Researcher: The target is a lysozyme inhibitor LprI family protein from Kurthia, possibly a single domain of it: MNKATLIGQNFDEAAYAIDGERQDSFDPMLKAFDTSYKQWDALLNEIYGTLKSCLSSSEFTVLHDIQRNWIKERDYNAGSASAYSEYAPEIAYTESLAASTRERCYALLEQYRETLR

The starting binder is an 80-residue minibinder: MSDEELIEKLIEIVKEKVKELKGDEVTEEQKESMRGVFESTLESLRGDSKELRHKILKIVAFENLASMLAYVVKKRRRER

Modelled complex:
């Protein structure tokens, strides 16, 4: 699985995709945010999977419910960002997804630092 | 690889890619800004494993690179 290798493959792929776009479009920004979202999402899934293996059944059930609600909040916030963007709704949507997912990764790392050690 | 070694490697990679793809030189001011972001990132993660800190730092470095490349494209479009 190549999704965990960020410095070599992801840098080159994203950088060349951005360079290949027309300079008078927003597509390079959309691709940048989409790639960032996918990187944070991959990390979030790794953290979540580790917690599933480390937490008790009851503790994981609580986390699972919280995570389901968080996904709804993430999607609602992304939709809101898109709705308020007059010129670049797809970019605003994806930027919100990336930022929310980054913040969730940090939140889980902070909350479960001792468990994840 | 130490945290400091990775920071310097990532700064150099960003600098090389910006020059390669857009022909721009990353200024010393931009380098110091990147270093600050990377150092702040590692400080927020100082209680975490080295592997995790470095994985997250690479994501942050990519975001910095992408922002610099996208800004150049956006600026050219807006100058008129």
């Amino acid at each position: 699985m190549n999704k965990a290798t960020l410095i070599g493959q992801n840098f080159d792929e994203a950088a060349y995709a951005i360079d290949g776009e027309r300079q008078d479009s927003f597509d390079p920004m959309l691709k940048a945010f989409d790639t960032s979202y996918k990187q944070w999402d991959a990390l979030l899934n790794e953290i979540y999977g580790t917690l599933k293996s480390c937490l008790s059944s009851s503790e994981f059930t609580v986390l699972h419910d919280i995570q389901r609600n968080w996904i709804k909040e993430r999607d609602y916030n992304a939709g809101s960002a898109s709705a308020y963007s007059e010129y670049a709704p797809e970019i605003a949507y994806t930027e919100s997804l990336a930022a929310s997912t980054r913040e969730r990764c940090y939140a889980l790392l902070e909350q479960y630092r001792e468990t994840l050690r | 690889m130490s945290d400091e070694e990775l920071i310097e490697k990532l700064i150099e990679i960003v600098k090389e890619k910006v020059k390669e793809l857009k022909g721009d030189e990353v200024t010393e001011e931009q380098k110091e800004s990147m270093r600050g972001v990377f150092e702040s990132t590692l400080e927020s993660l100082r209680g975490d494993s080295k592997e995790l800190r470095h994985k997250i730092l690479k994501i942050v470095a990519f975001e910095n690179l992408a922002s610099m490349l996208a800004y150049v494209v956006k600026k050219r479009r807006r100058e008129r």

Where do they meet?

Modeller: Mostly along binder helix 3, which lies across a largely helical target surface including Ala32, Ser36, Gln39, Trp40 and Leu43. Binder helix 1 reaches target Phe11, while helix 2 and the following loop sit by target Tyr106 and Arg113. All structures and effects here are computed, not measured by experiment. Each variant is compared with the working design, the best so far.

Researcher: What about glutamine in place of Asp48 and phenylalanine in place of Leu52? Asp48, in the binder's loop, forms a salt bridge with target Arg113, and Leu52 on helix 3 touches target Leu109.

Modeller: The pair is predicted to destabilize the complex. No reliable pose emerges, so lost charge pairing and crowding are only possible reasons.

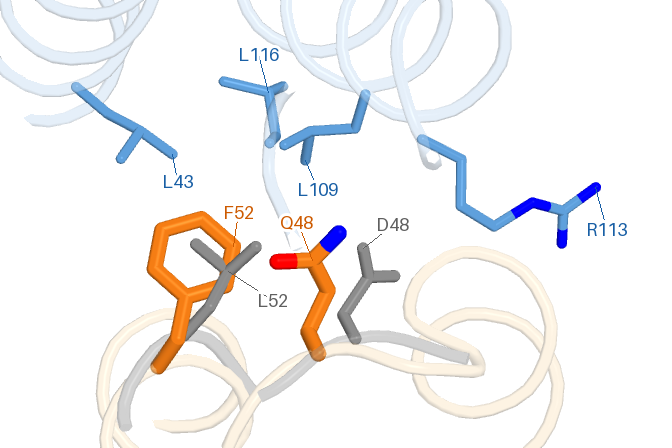
Glutamine in place of Asp48 and phenylalanine in place of Leu52 near target Leu109 and Arg113, with old side chains gray, new ones orange and target residues blue. Dashes in these pictures mark polar contacts in a single prediction; the text goes by what most predictions agree on, which may be fewer bonds.

Researcher: And aspartate in place of Leu21, with valine in place of Phe62? Leu21 on helix 1 touches target Ala15, and Phe62 on helix 3 meets target Phe11, Thr35 and Gln39.

Modeller: Predicted stability is about unchanged, so the working design stays. In a shifted pose, Asp21 meets target Pro28, and Val62 target Thr35, Ser36 and Gln39. Gains and losses elsewhere may cancel.

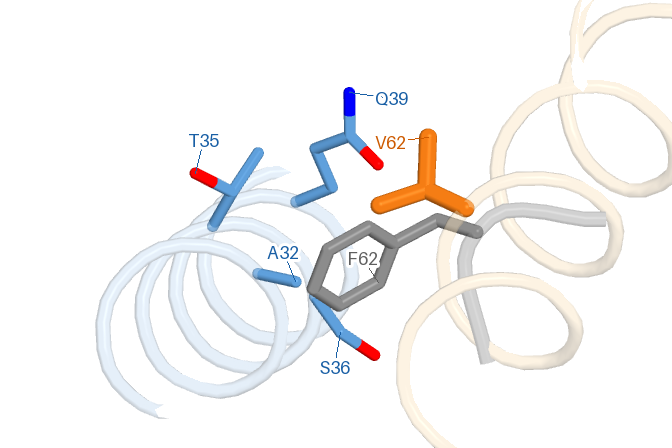
Valine in place of Phe62 near target Thr35, Ser36 and Gln39, with the old binder overlaid on the new pose.

Researcher: On helix 3, Lys55 pairs with target Glu46 and Ala61 grazes target Phe11. What of tyrosine in place of Lys55 and arginine in place of Ala61?

Modeller: The calculation strongly disfavors them and gives no dependable pose. Losing the salt bridge may matter, but so may the bulky arginine.

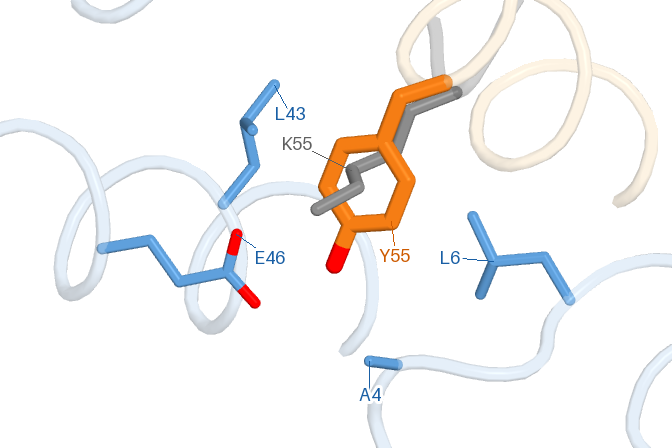
Tyrosine in place of Lys55, overlaid on the earlier pose near target Leu43 and Glu46.

Researcher: Consider serine in place of Ile59 and valine in place of Arg77, both on helix 3. Ile59 rests on target Gln39 and Trp40, while Arg77 has no lasting contact.

Modeller: This is predicted to destabilize the complex greatly. The pose is uncertain, but a small polar serine would probably cover the target's tryptophan poorly.

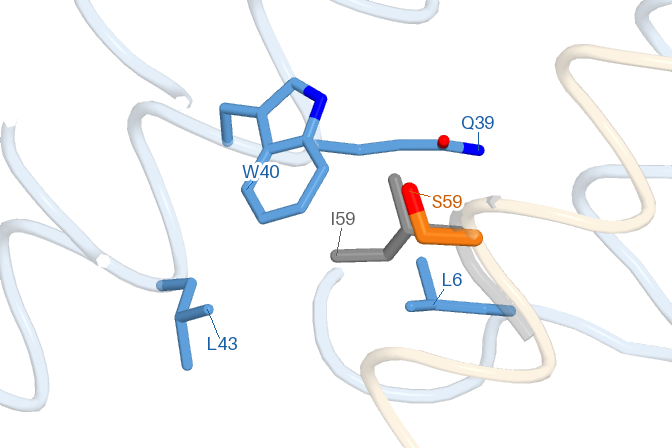
Serine in place of Ile59, overlaid on the earlier pose near target Gln39 and Trp40.

Researcher: What about methionine in place of Ile56 and tyrosine in place of Val60? On helix 3, Ile56 sits against target Trp40, Leu43 and Tyr106, and Val60 skims the same aromatic rings.

Modeller: They are heavily disfavored by the calculation, with no convincing placement. This patch may need compact, branched side chains.

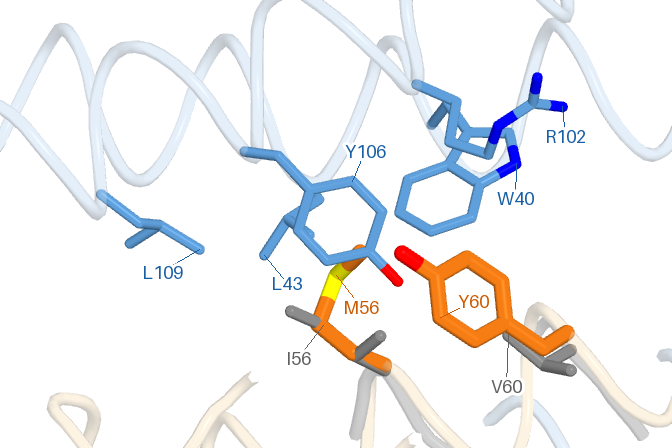
Methionine in place of Ile56 and tyrosine in place of Val60, overlaid on the earlier pose near target Trp40 and Tyr106.

Researcher: Suppose serine in place of Ile59, by target Gln39 and Trp40, comes with asparagine in place of Lys22, a helix 1 residue that brushes target Asp19?

Modeller: That is predicted to destabilize the complex, and the pose is unresolved. Both designs with Ser59 lose ground, which implicates it without isolating it.

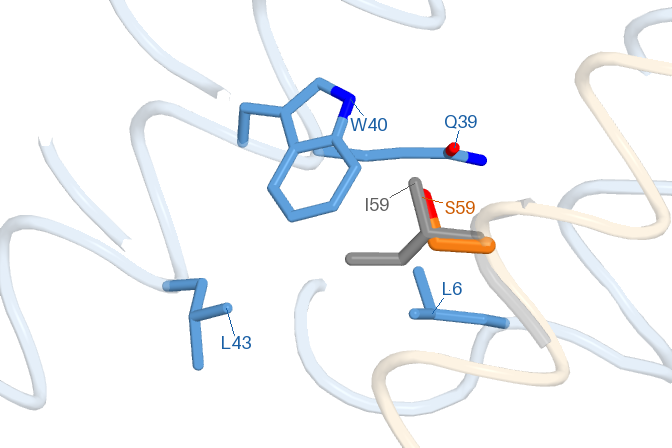
Serine in place of Ile59, superimposed on the earlier pose beside target Trp40 and Leu43.

Researcher: How about alanine in place of Leu45 and serine in place of Lys74? Leu45 on helix 2 leans on target Tyr106, and Lys74 on helix 3 just reaches target Met29.

Modeller: The calculation disfavors this design. Without a trustworthy pose, reduced cover of the target's tyrosine is only a guess.

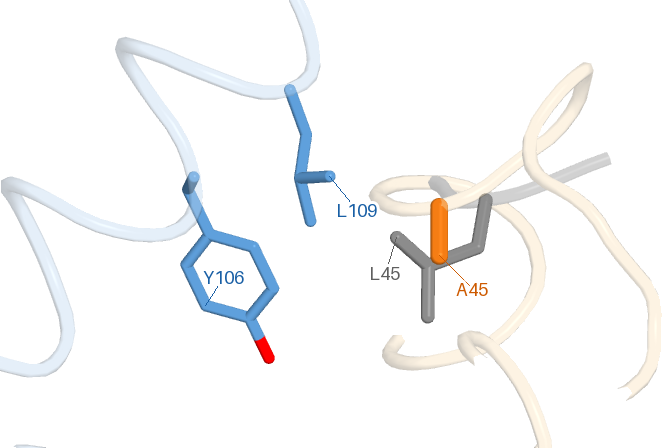
Alanine in place of Leu45 near target Tyr106 and Leu109.

Researcher: And phenylalanine in place of Leu45, with valine in place of Ile56? Both old residues touch target Tyr106, and Ile56 also meets target Trp40 and Leu43.

Modeller: Together they are predicted to destabilize the complex severely. No clear pose results, but both remain hydrophobic, suggesting that shape matters here.

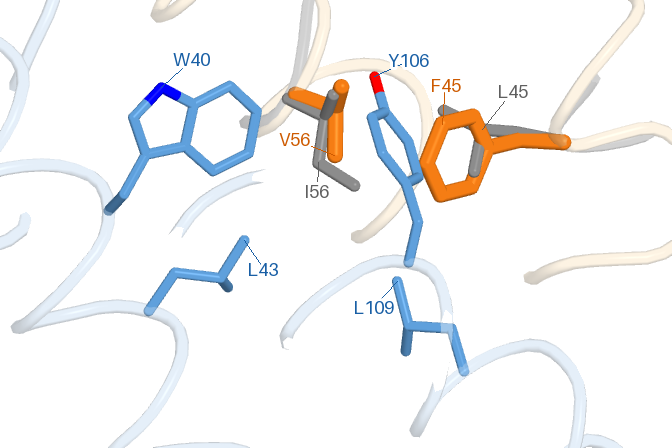
Phenylalanine in place of Leu45 and valine in place of Ile56, overlaid on the earlier pose near target Trp40 and Tyr106.

Researcher: On helix 3, Leu52 contacts target Leu109 and Leu65 contacts target Phe11. What happens with alanine in place of Leu52 and lysine in place of Leu65?

Modeller: The design is strongly disfavored by the calculation and cannot be placed reliably. Trimming one hydrophobic contact and putting charge at another could both cost.

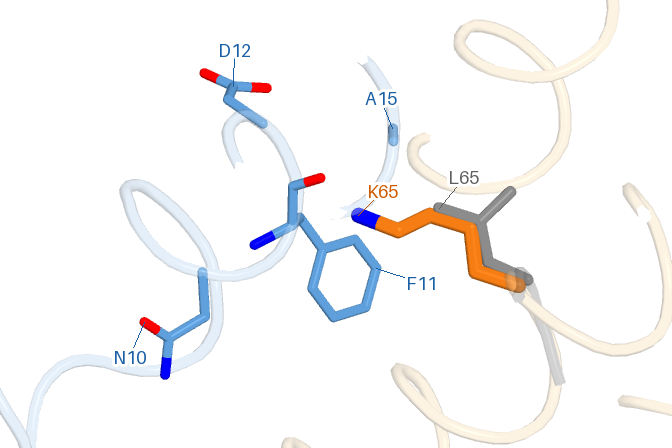
Lysine in place of Leu65, overlaid on the earlier pose near target Phe11 and Asp12.

Researcher: What about phenylalanine in place of both Asp48, the partner of target Arg113, and Leu65, which lies against target Phe11?

Modeller: This is predicted to stabilize the complex greatly, and it becomes the working design. Phe48 nestles against target Leu109, Arg113, Leu116 and Arg117, while Phe65 keeps target Phe11. The pose shifts, with binder Arg46 gaining a backbone hydrogen bond to target Arg113 and binder Leu52 leaving target Leu109. The leucines and arginine stems plausibly suit a ring at position 48, though either substitution could contribute.

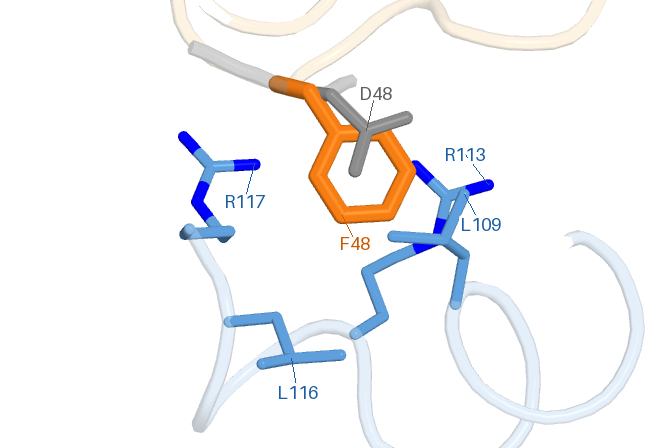
Phenylalanine in place of Asp48 near target Leu109, Arg113, Leu116 and Arg117.

Researcher: In the binder's loops, Gly47 grazes target Arg117 and Arg80 has no settled contact. What of isoleucine in place of Gly47 and valine in place of Arg80?

Modeller: The calculation is essentially indifferent, and neither is kept. Ile47 touches target Arg113, but binder Arg46 loses its backbone hydrogen bond there, perhaps an even trade.

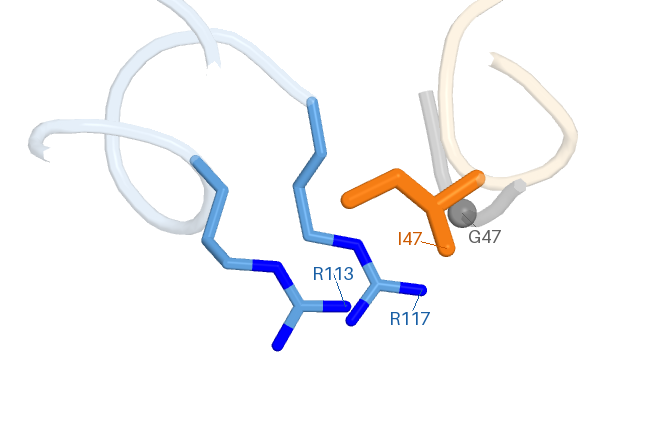
Isoleucine in place of Gly47 near target Arg113 and Arg117.

Researcher: And methionine in place of Lys22, with glutamine in place of Phe62? Lys22 now brushes target Gln23, while Phe62 spans target Phe11, Ala14, Ala32, Thr35, Ser36 and Gln39.

Modeller: The pair is favored by the calculation and joins the working design. Gln62 hydrogen bonds to the backbone of target Ala32 and still lies against target Thr35, Ser36 and Gln39. Binder Phe65 also gains contact with that alanine. Met22 makes no persistent contact, so an amide suiting this polar patch is the likelier explanation, though it is not isolated.

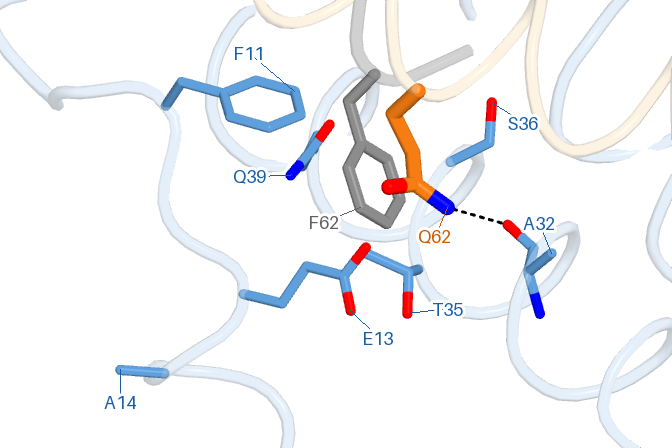
Glutamine in place of Phe62 near target Ala32, Thr35, Ser36 and Gln39.

Researcher: Consider asparagine in place of Lys17 and valine in place of Glu63. Lys17 on helix 1 now lacks a regular partner, and Glu63 on helix 3 forms a salt bridge with target Arg102.

Modeller: They are predicted to destabilize the complex sharply. In a shifted pose, Val63 touches target Ser36, Asn17 skims target Ile7 and Phe11, and binder Gln62 loses its hydrogen bond. Removing the salt bridge probably contributes.

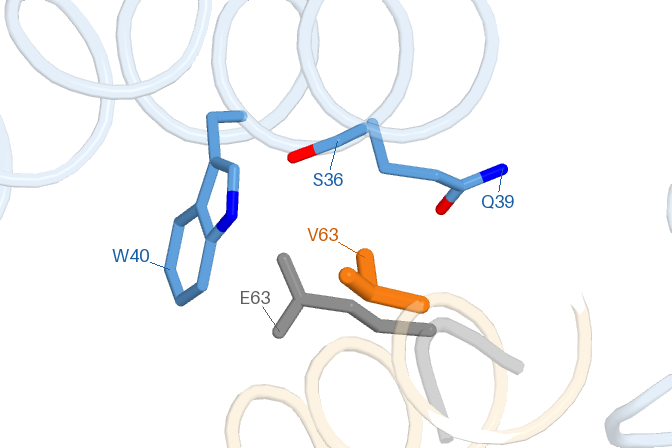
Valine in place of Glu63 near target Ser36 and Trp40, with the old binder overlaid on the new pose.

Researcher: What about proline in place of Phe65 and tyrosine in place of Arg77? Phe65 touches target Ala32, and Arg77 now hydrogen bonds to target Tyr87.

Modeller: The calculation strongly disfavors them. The pose moves, Pro65 has no stable contact, and Tyr77 hardly reaches target Tyr87. Proline lacks a backbone amide hydrogen and may distort helix 3.

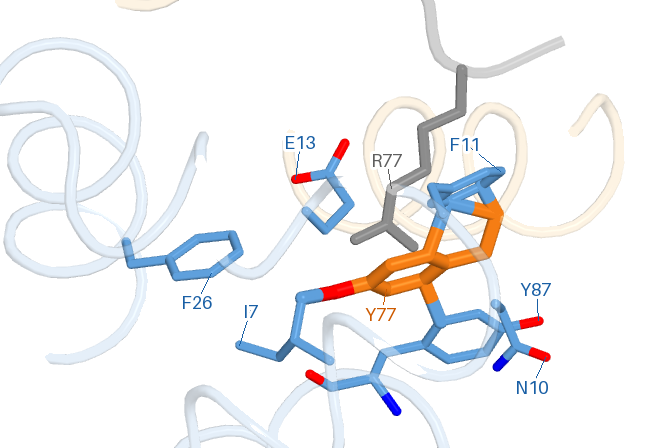
Tyrosine in place of Arg77 with target Phe26 and Tyr87, the old binder overlaid on the new pose.

Researcher: And arginine in place of Glu63, the partner of target Arg102, plus tryptophan in place of Phe65, beside target Ala32?

Modeller: This design is predicted to destabilize the complex. As the pose shifts, Trp65 meets target Phe11 and Arg63 sits against target Arg102, where like charges probably repel.

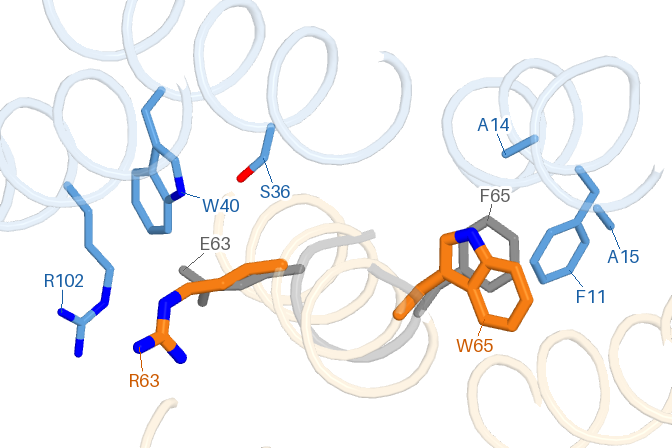
Arginine in place of Glu63 and tryptophan in place of Phe65 near target Arg102 and Phe11, with the old binder overlaid on the new pose.

Researcher: What of tyrosine in place of Phe48 and aspartate in place of Glu63? Phe48 covers target Leu109, Arg113, Leu116 and Arg117, and Glu63 pairs with target Arg102.

Modeller: Predicted stability holds about level, so the working design stands. Despite a shifted pose, Tyr48 keeps those contacts and hydrogen bonds to the backbone of target Leu109. Asp63 retains the salt bridge and hydrogen bonds to target Ser36 and Trp40. Preserving the ring and the charge seems sufficient.

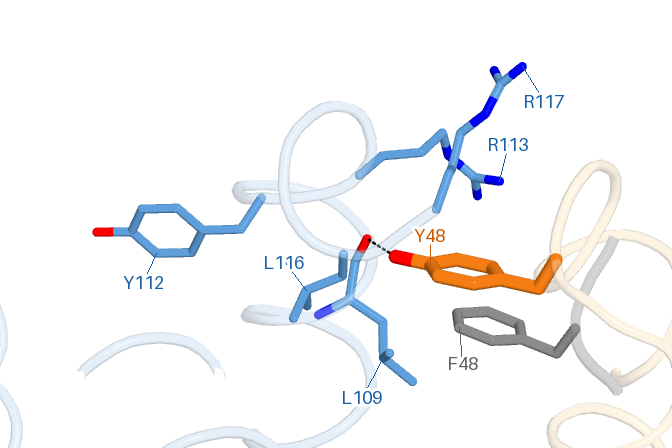
Tyrosine in place of Phe48 near target Leu109, Arg113 and Leu116.

Researcher: How about arginine in place of Ser44 and lysine in place of Glu51? Ser44 on helix 2 makes a backbone hydrogen bond to target Arg113, and Glu51 on helix 3 grazes target Ile7.

Modeller: The calculation has no real preference, and neither is carried forward. In a shifted pose, Arg44 keeps that bond, pairs with target Glu103 and touches target Tyr106, while Lys51 finds no regular partner. The added contacts leave the flat result unexplained.

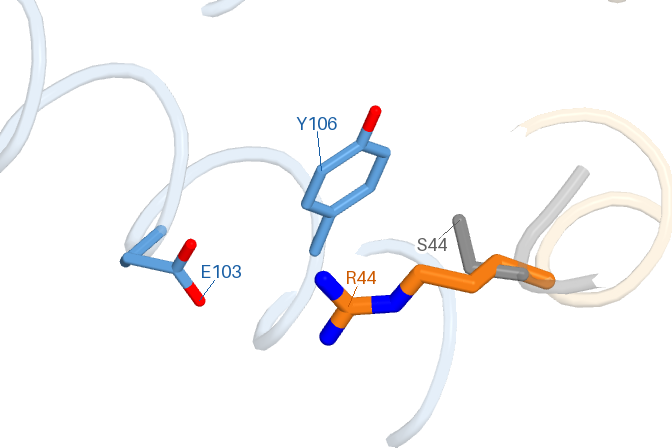
Arginine in place of Ser44 near target Glu103 and Tyr106.

Researcher: And glutamate in place of Phe48, with tyrosine in place of Gln62? Phe48 covers the target's leucine and arginine patch, and Gln62 bonds to the backbone of target Ala32.

Modeller: These are predicted to destabilize the complex greatly. Glu48 forms a salt bridge with target Arg113 but gives up the ring's packing. Tyr62 touches what Phe62 did, without glutamine's hydrogen bond. Both resemble the starting residues, which may undo the earlier gains.

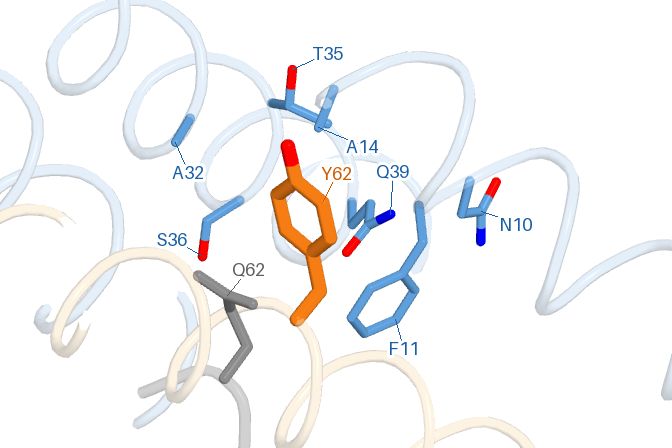
Tyrosine in place of Gln62 near target Phe11, Ala32 and Gln39.

Researcher: Which design comes out best overall?

Modeller: The one with methionine in place of Lys22, phenylalanine in place of Asp48 and Leu65, and glutamine in place of Phe62. The calculation strongly favors it over the start and models its interface with confidence: MSDEELIEKLIEIVKEKVKELMGDEVTEEQKESMRGVFESTLESLRGFSKELRHKILKIVAQENFASMLAYVVKKRRRER

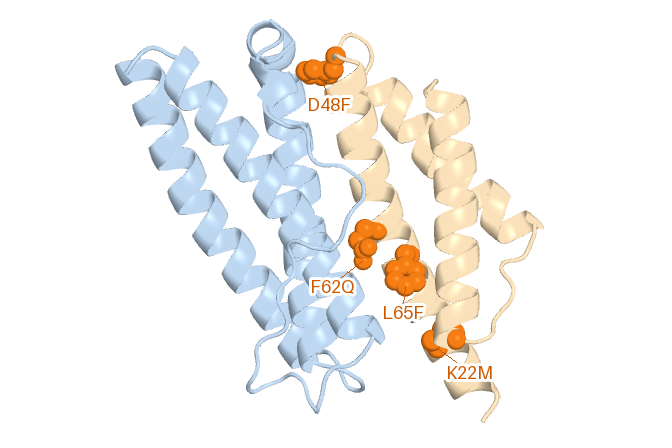
The whole final complex, with the target pale blue, the binder pale orange and side chains that differ from the start as orange spheres.

Researcher: So what does this target want from a binder?

Modeller: Substitutions come in pairs, so the preferences at single positions are inferred. The predictions favor an aromatic ring at binder position 48, against target Leu109, Arg113, Leu116 and Arg117, and branched hydrophobic residues at binder positions 56, 59 and 60, around target Trp40. Along the same helix, they favor lysine at 55 for target Glu46, glutamine at 62 for the backbone of target Ala32, an acidic residue at 63 for target Arg102, and phenylalanine at 65.

They disfavor designs that put an acid at binder position 48, reshape the hydrophobic residues at 45, 56 and 60, make 59 small and polar, remove or reverse the charge at 63, or place lysine or proline at 65. Extra contacts from binder positions 44 and 47 bring no clear predicted gain.